Biochemist: The target is a bacterial TlpA family protein disulfide reductase: MNNRIYKSLSIALVLILTNFLNIQGVSAAQTLTEVKGKPAAVNFKLEDQEGKFIQLTDYKGKVVIVNFWATWCPPCRKEMPSMQRAWEKLQKEDIVMLAINIGEDSDAIFTFTAEYPVDFPLLMDKTSSVSREWHVRGLPSTYVIDPQGRIIYQAIGGREWDAPEILEKIRKLKK

The starting binder is a nanobody, numbered sequentially along its chain: QVQLQESGGGLVQPGGSLRLSCAASGTTESPLIMGWYRQAPGKERELVASIFIGGHAFYAESVEGRFTISRDNVKNTLYLQMNSLKPEDTAMYYCRDFDTNSWGQGTQVTVSS

Structural biologist: All the structures and effects on binding here are a model's predictions, plausible guesses rather than measurements.

Biochemist: The first trial changes the binder's R to E at position 96 in CDR3, where arginine grazes the target's G103. Would you expect that to help engagement?

Structural biologist: No, it should hinder it badly, and the model cannot place the variant reliably. The target's acidic E104 and D105 follow G103, so a negative charge may be unwelcome here.

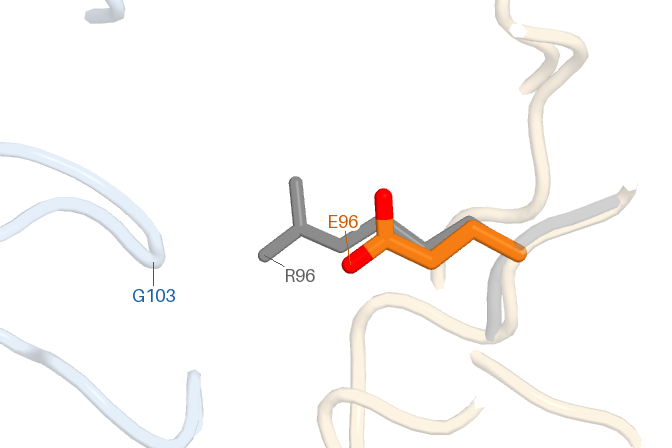
R to E at position 96 near the target's G103, overlaid on the parent's pose, with the old side chain gray, the new one orange and target residues blue. Each close-up shows one of several predicted models, with close polar atoms joined by dashes; some don't hold up in repeat predictions, and the text doesn't count them.

Biochemist: D99, also in CDR3, forms a salt bridge with the target's R132. Good or bad for binding: D to S at position 99?

Structural biologist: Bad, by prediction. Serine only brushes the target's K126, T127 and S128. Losing the charge pair is the likely cost.

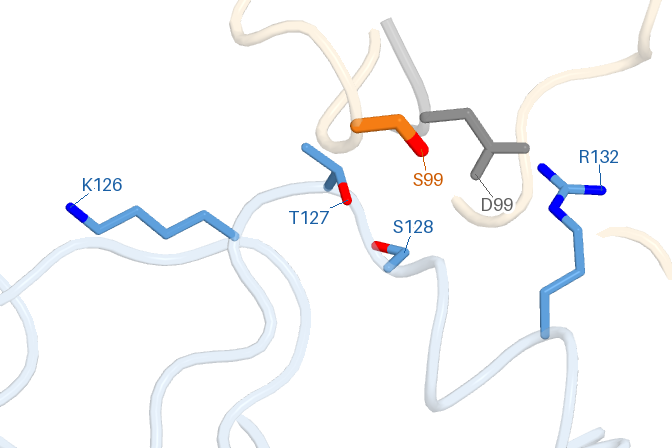
D to S at position 99, with the target's K126, T127, S128 and R132.

Biochemist: In CDR2, F52 lies against the target's loop from V136 to L139. Would A in place of F at position 52 make a stronger or weaker candidate?

Structural biologist: Much weaker, it seems, with no trustworthy binding position. A methyl group probably covers too little of the surface the ring occupies.

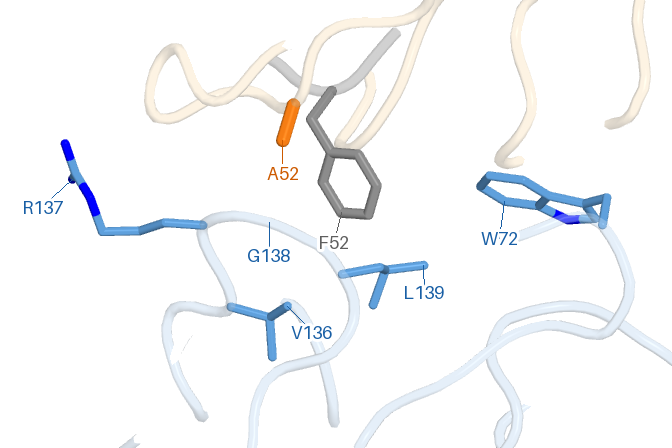
F to A at position 52, with the target's W72 and V136 to L139.

Biochemist: F58 in CDR2 touches the target's W72, C73, P74, P75 and L139. Does F to D at position 58 gain or lose affinity against the parent?

Structural biologist: It loses predicted affinity, and its placement is uncertain. That patch is largely nonpolar, so it presumably offers a carboxylate little in exchange for shedding water.

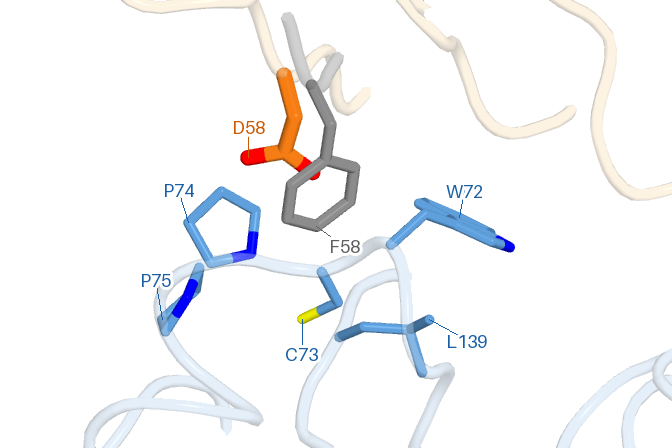
F to D at position 58, with the target's W72 to P75 and L139.

Biochemist: L32 in CDR1 rests against the target's helical S131 and R132. Should L to P at position 32 help engagement?

Structural biologist: No, it should hinder it severely, and no convincing complex emerges. Proline has less reach and restricts the backbone, which could distort CDR1.

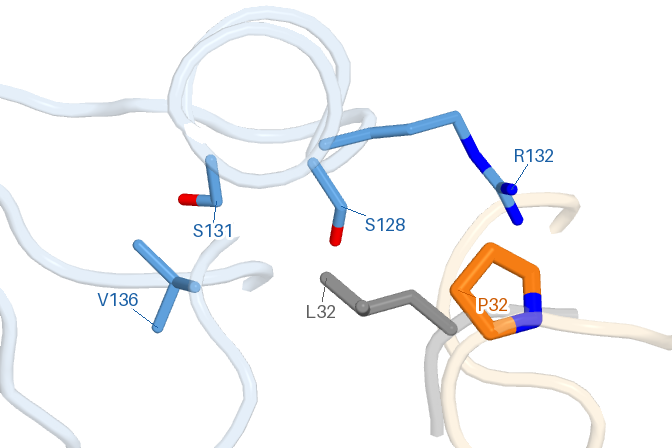
L to P at position 32, overlaid on the parent's pose, with the target's S128, S131, R132 and V136.

Biochemist: Good or bad for binding: I to R at position 33 with F to M at position 58? CDR1's I33 touches the target's W72, while F58 covers W72 to P75 and L139.

Structural biologist: Very bad, the prediction says, with no dependable pose. A charge beside the tryptophan or the loss of a flat ring could be responsible, but I cannot separate them.

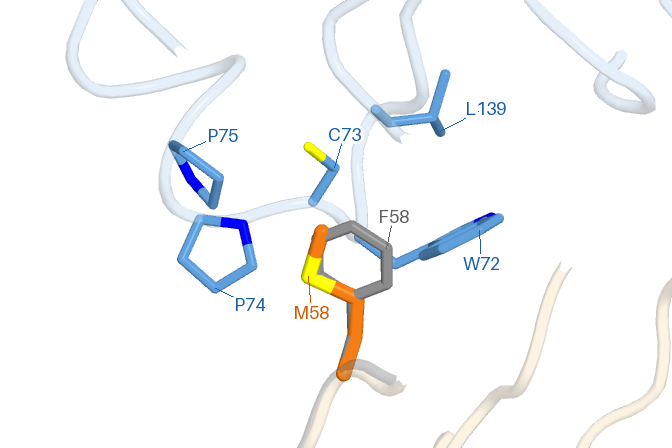
F to M at position 58, overlaid on the parent's pose, with the target's W72 to P75 and L139.

Biochemist: Take F to P at position 58 alone, replacing the ring over that same patch. Stronger or weaker candidate?

Structural biologist: Far weaker, it seems, and the docking is unresolved. Proline is nonpolar, but it probably cannot span the patch and may disturb the backbone.

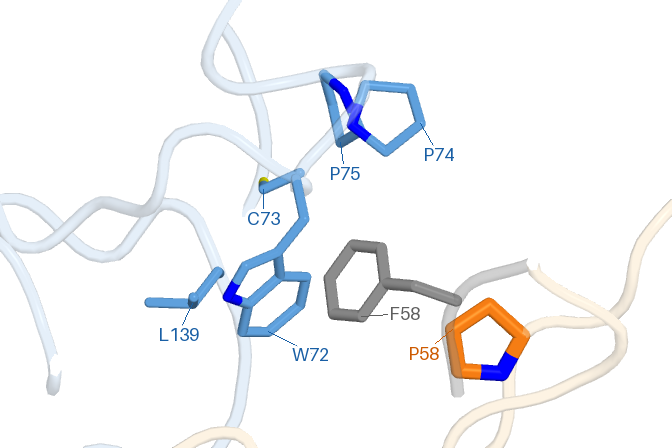
F to P at position 58, with the target's W72 to P75 and L139.

Biochemist: Next are L to Q at position 32 and I to K at position 53. L32 meets the target's S131 and R132, and I53 in CDR2 meets R137. Is affinity gained or lost?

Structural biologist: Predicted affinity drops sharply, leaving no credible arrangement. Both changes make nonpolar contacts polar, and lysine may repel R137, though either could be the culprit.

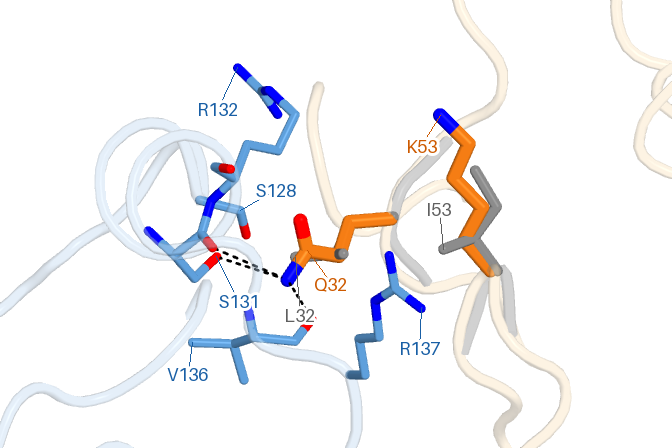
L to Q at position 32 and I to K at position 53, with the target's S128, S131, R132, V136 and R137.

Biochemist: Would D to F at position 99, replacing the salt-bridge partner of the target's R132, help engagement?

Structural biologist: No, it should hinder it greatly, and the model settles on no firm pose. Like serine, phenylalanine removes the charge. Its bulk in polar surroundings may explain why it fares worse.

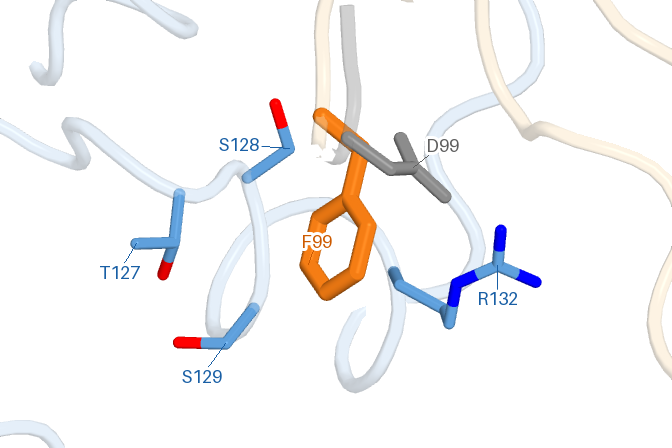
D to F at position 99, overlaid on the parent's pose, with the target's T127, S128, S129 and R132.

Biochemist: Good or bad for binding: F to N at position 52, where the ring lines the target's V136 to L139?

Structural biologist: Predicted to be very bad, again without a reliable placement. Taken with alanine, this suggests the site needs a sizeable nonpolar side chain.

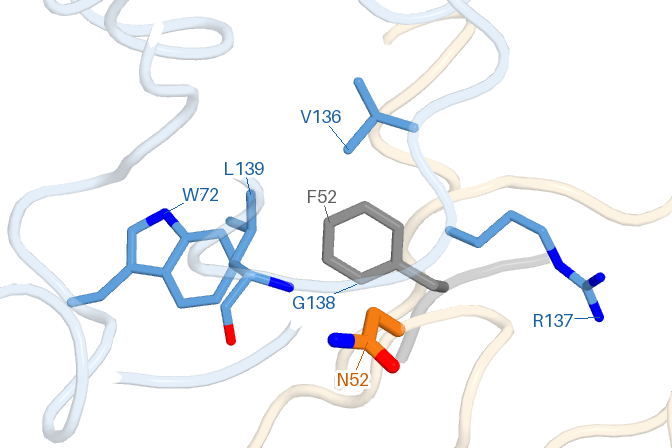
F to N at position 52, with the target's W72 and V136 to L139.

Biochemist: Now I to W at position 53 with H to N at position 56. In CDR2, I53 touches the target's R137 and H56 touches G138. Stronger or weaker?

Structural biologist: Much weaker, it seems, and the complex is too uncertain to read. Tryptophan might crowd the loop, or asparagine might fall short of it.

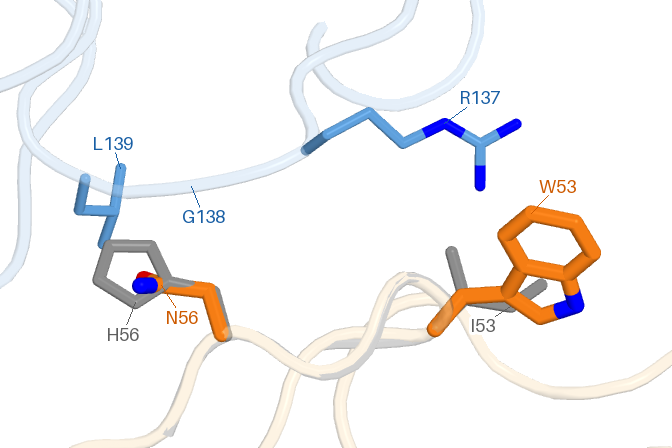
I to W at position 53 and H to N at position 56, overlaid on the parent's pose, with the target's R137, G138 and L139.

Biochemist: Does H to Q at position 56 alone, against the target's G138, gain or lose affinity?

Structural biologist: It gains predicted affinity and becomes the parent. Q56 keeps the G138 contact and hydrogen bonds to the backbone of the target's L139, probably because its flexible amide can reach that far. The binder's F52 also picks up W72, while L32 loses R132 and I53 loses R137.

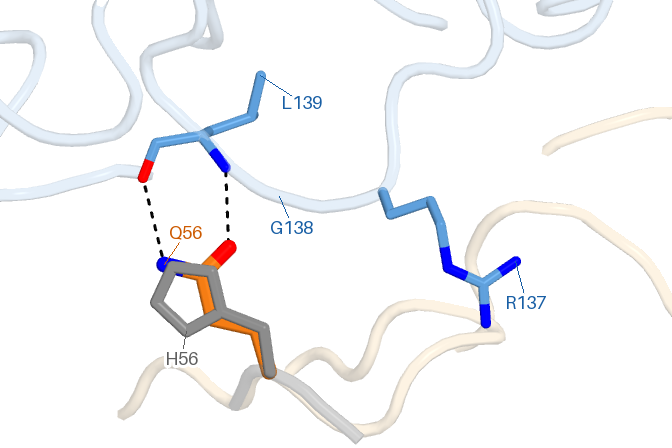
H to Q at position 56, with the target's R137, G138 and L139.

Biochemist: N101 in CDR3 has no lasting contact with the target. Would N to R at position 101 help engagement?

Structural biologist: No, predicted engagement seems unaffected, so the parent stays. R101 hydrogen bonds to the target's G103 backbone, but the binder's R96 gives up the bond it makes there in the parent. That looks like an even trade, although the binder's E29 also gains a salt bridge with R132.

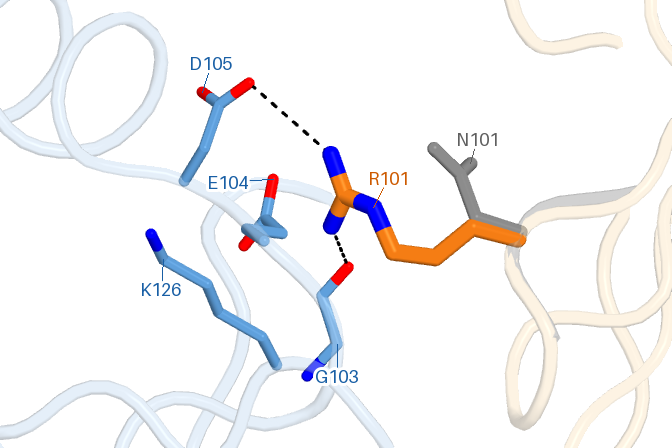
N to R at position 101, with the target's G103, E104, D105 and K126.

Biochemist: Good or bad for binding: F to W at position 52 with Y to F at position 59? F52 now meets the target's W72 and R137 to L139, while Y59 in CDR2 makes no consistent contact.

Structural biologist: Very bad in the model, which finds no secure fit. Tryptophan may be too large for the site, but I cannot exclude an effect from position 59.

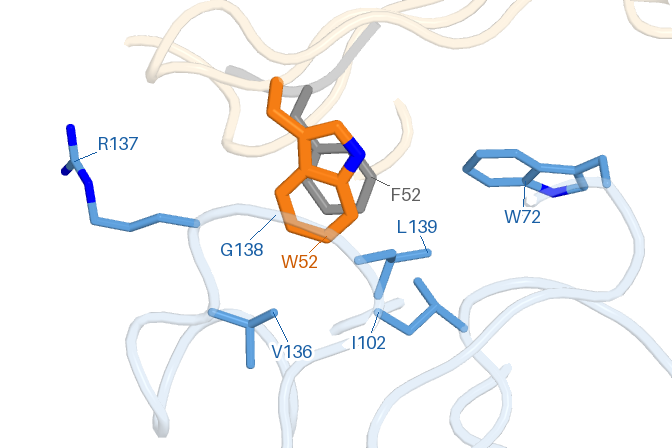
F to W at position 52, with the target's W72, I102 and V136 to L139.

Biochemist: Consider F to L at position 52 with F to Q at position 98. Both rings touch the target's W72, F98 from CDR3, and F52 also meets R137 to L139. Stronger or weaker?

Structural biologist: Stronger, it seems, and both changes enter the parent. L52 touches the target's W72, G138 and L139, so leucine apparently supplies enough nonpolar bulk. Q98 hydrogen bonds to the I102 backbone and lies against G103. Elsewhere, the binder's E29 pairs with R132, L32 gains I102 and R132, and R96 loses its G103 bond. Neither change can take sole credit.

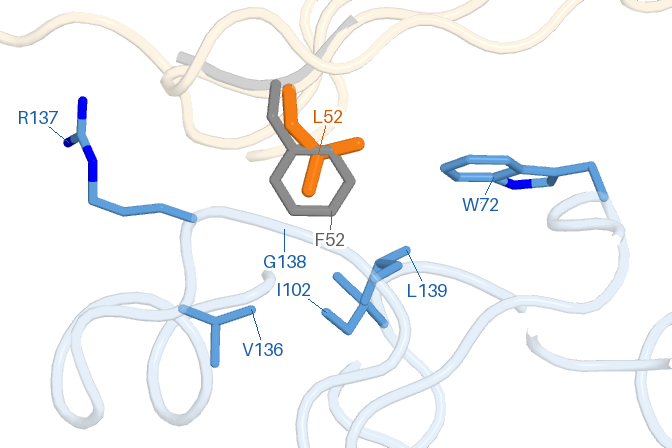
F to L at position 52, with the target's W72, I102 and V136 to L139.

Biochemist: What about L to H at position 32 with G to L at position 54? L32 contacts the target's I102, S128, S131 and R132, and G54 in CDR2 skims R137. Is affinity gained or lost?

Structural biologist: Much of the predicted affinity is lost. H32 touches the target's S131 and V136 and hydrogen bonds to the V136 backbone, but leaves I102, S128 and R132. L54 leans on R137. The new contacts may not repay the lost ones, or leucine may strain CDR2.

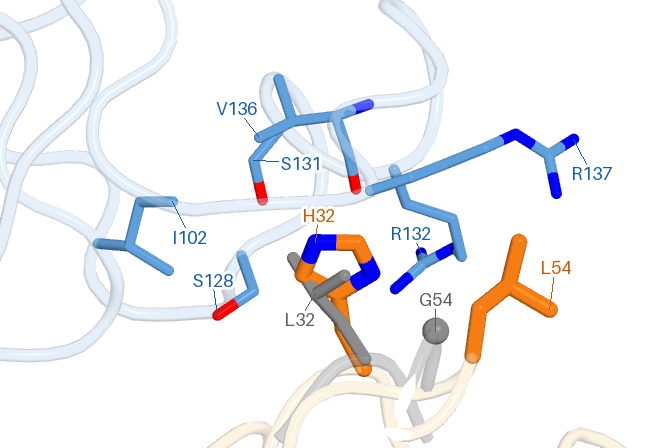
L to H at position 32 and G to L at position 54, with the target's I102, S128, S131, R132, V136 and R137.

Biochemist: Would G to A at position 54 with Q to F at position 98 help engagement? G54 skims the target's R137, while Q98 bonds to the I102 backbone and touches G103.

Structural biologist: Yes, it should help, and this becomes the parent. A54 rests against R137, F98 returns to W72, and the binder's R96 recovers its G103 bond. A small added contact and restored aromatic packing could both contribute, but their shares are unknown.

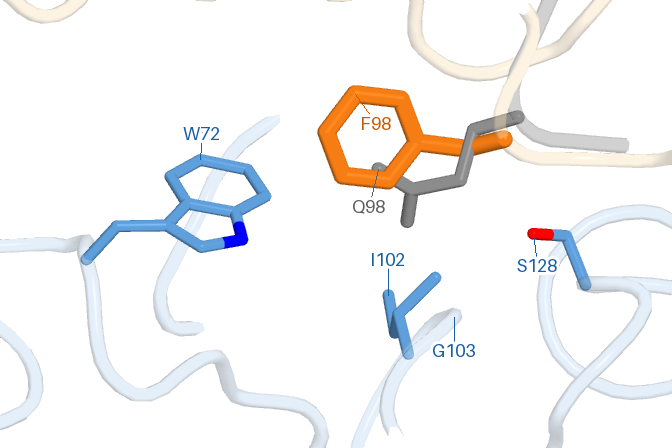
Q to F at position 98, with the target's W72, I102, G103 and S128.

Biochemist: Good or bad for binding: L to F at position 32? In this parent, leucine touches the target's I102, S128 and S131.

Structural biologist: Good, by prediction, so it is kept. F32 holds those contacts and adds R132 and V136, while the binder's L52 gains contact with W72. The larger nonpolar ring probably fills this site more fully than leucine, proline, glutamine or histidine.

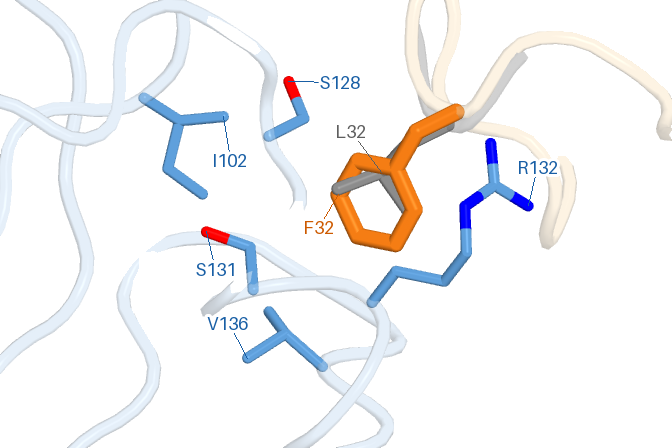
L to F at position 32, with the target's I102, S128, S131, R132 and V136.

Biochemist: Which design comes out best overall?

Structural biologist: That one, with F32, L52, A54 and Q56 as its differences from the start. It is predicted to bind far better, with a confidently modelled interface: QVQLQESGGGLVQPGGSLRLSCAASGTTESPFIMGWYRQAPGKERELVASILIAGQAFYAESVEGRFTISRDNVKNTLYLQMNSLKPEDTAMYYCRDFDTNSWGQGTQVTVSS

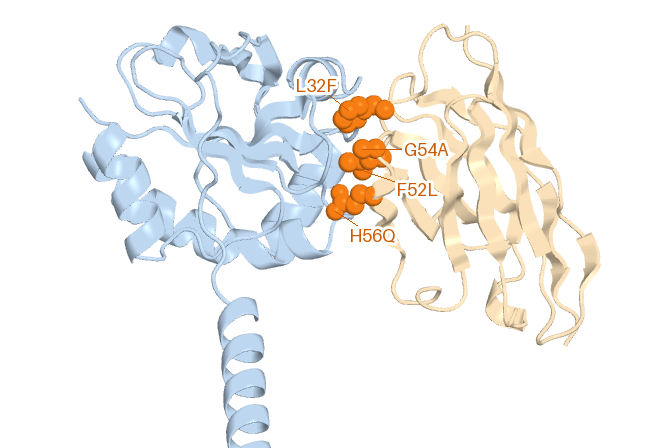
The whole final complex, with the target pale blue, the binder pale orange and the side chains that differ from the start as orange spheres.

Biochemist: What does this target want from a binder?

Structural biologist: The predictions favor a mostly nonpolar surround for the target's W72, supplied by the binder's I33, L52, F58 and F98, with framework L47 and S50 of CDR2 alongside. They favor phenylalanine at 58 over the proline-rich patch, a fairly large nonpolar residue at 52, and phenylalanine at 32 between the target's I102 and its helix. Alanine fits at 54, though it is never tested alone.

Around that core, they favor acidic residues at 99 and, less certainly, 29 facing the target's R132, which also hydrogen bonds with the binder's S30 through a backbone contact. Glutamine at 56 and arginine at 96 supply bonds to the target's backbone at L139 and G103.

They disfavor proline at 32 or 58, acid at 58 or 96, small or polar residues at 52, and losing the charge at 99. Tryptophan at 52 or 53, lysine at 53, arginine at 33 and leucine at 54 also look risky, though each appears only alongside another change.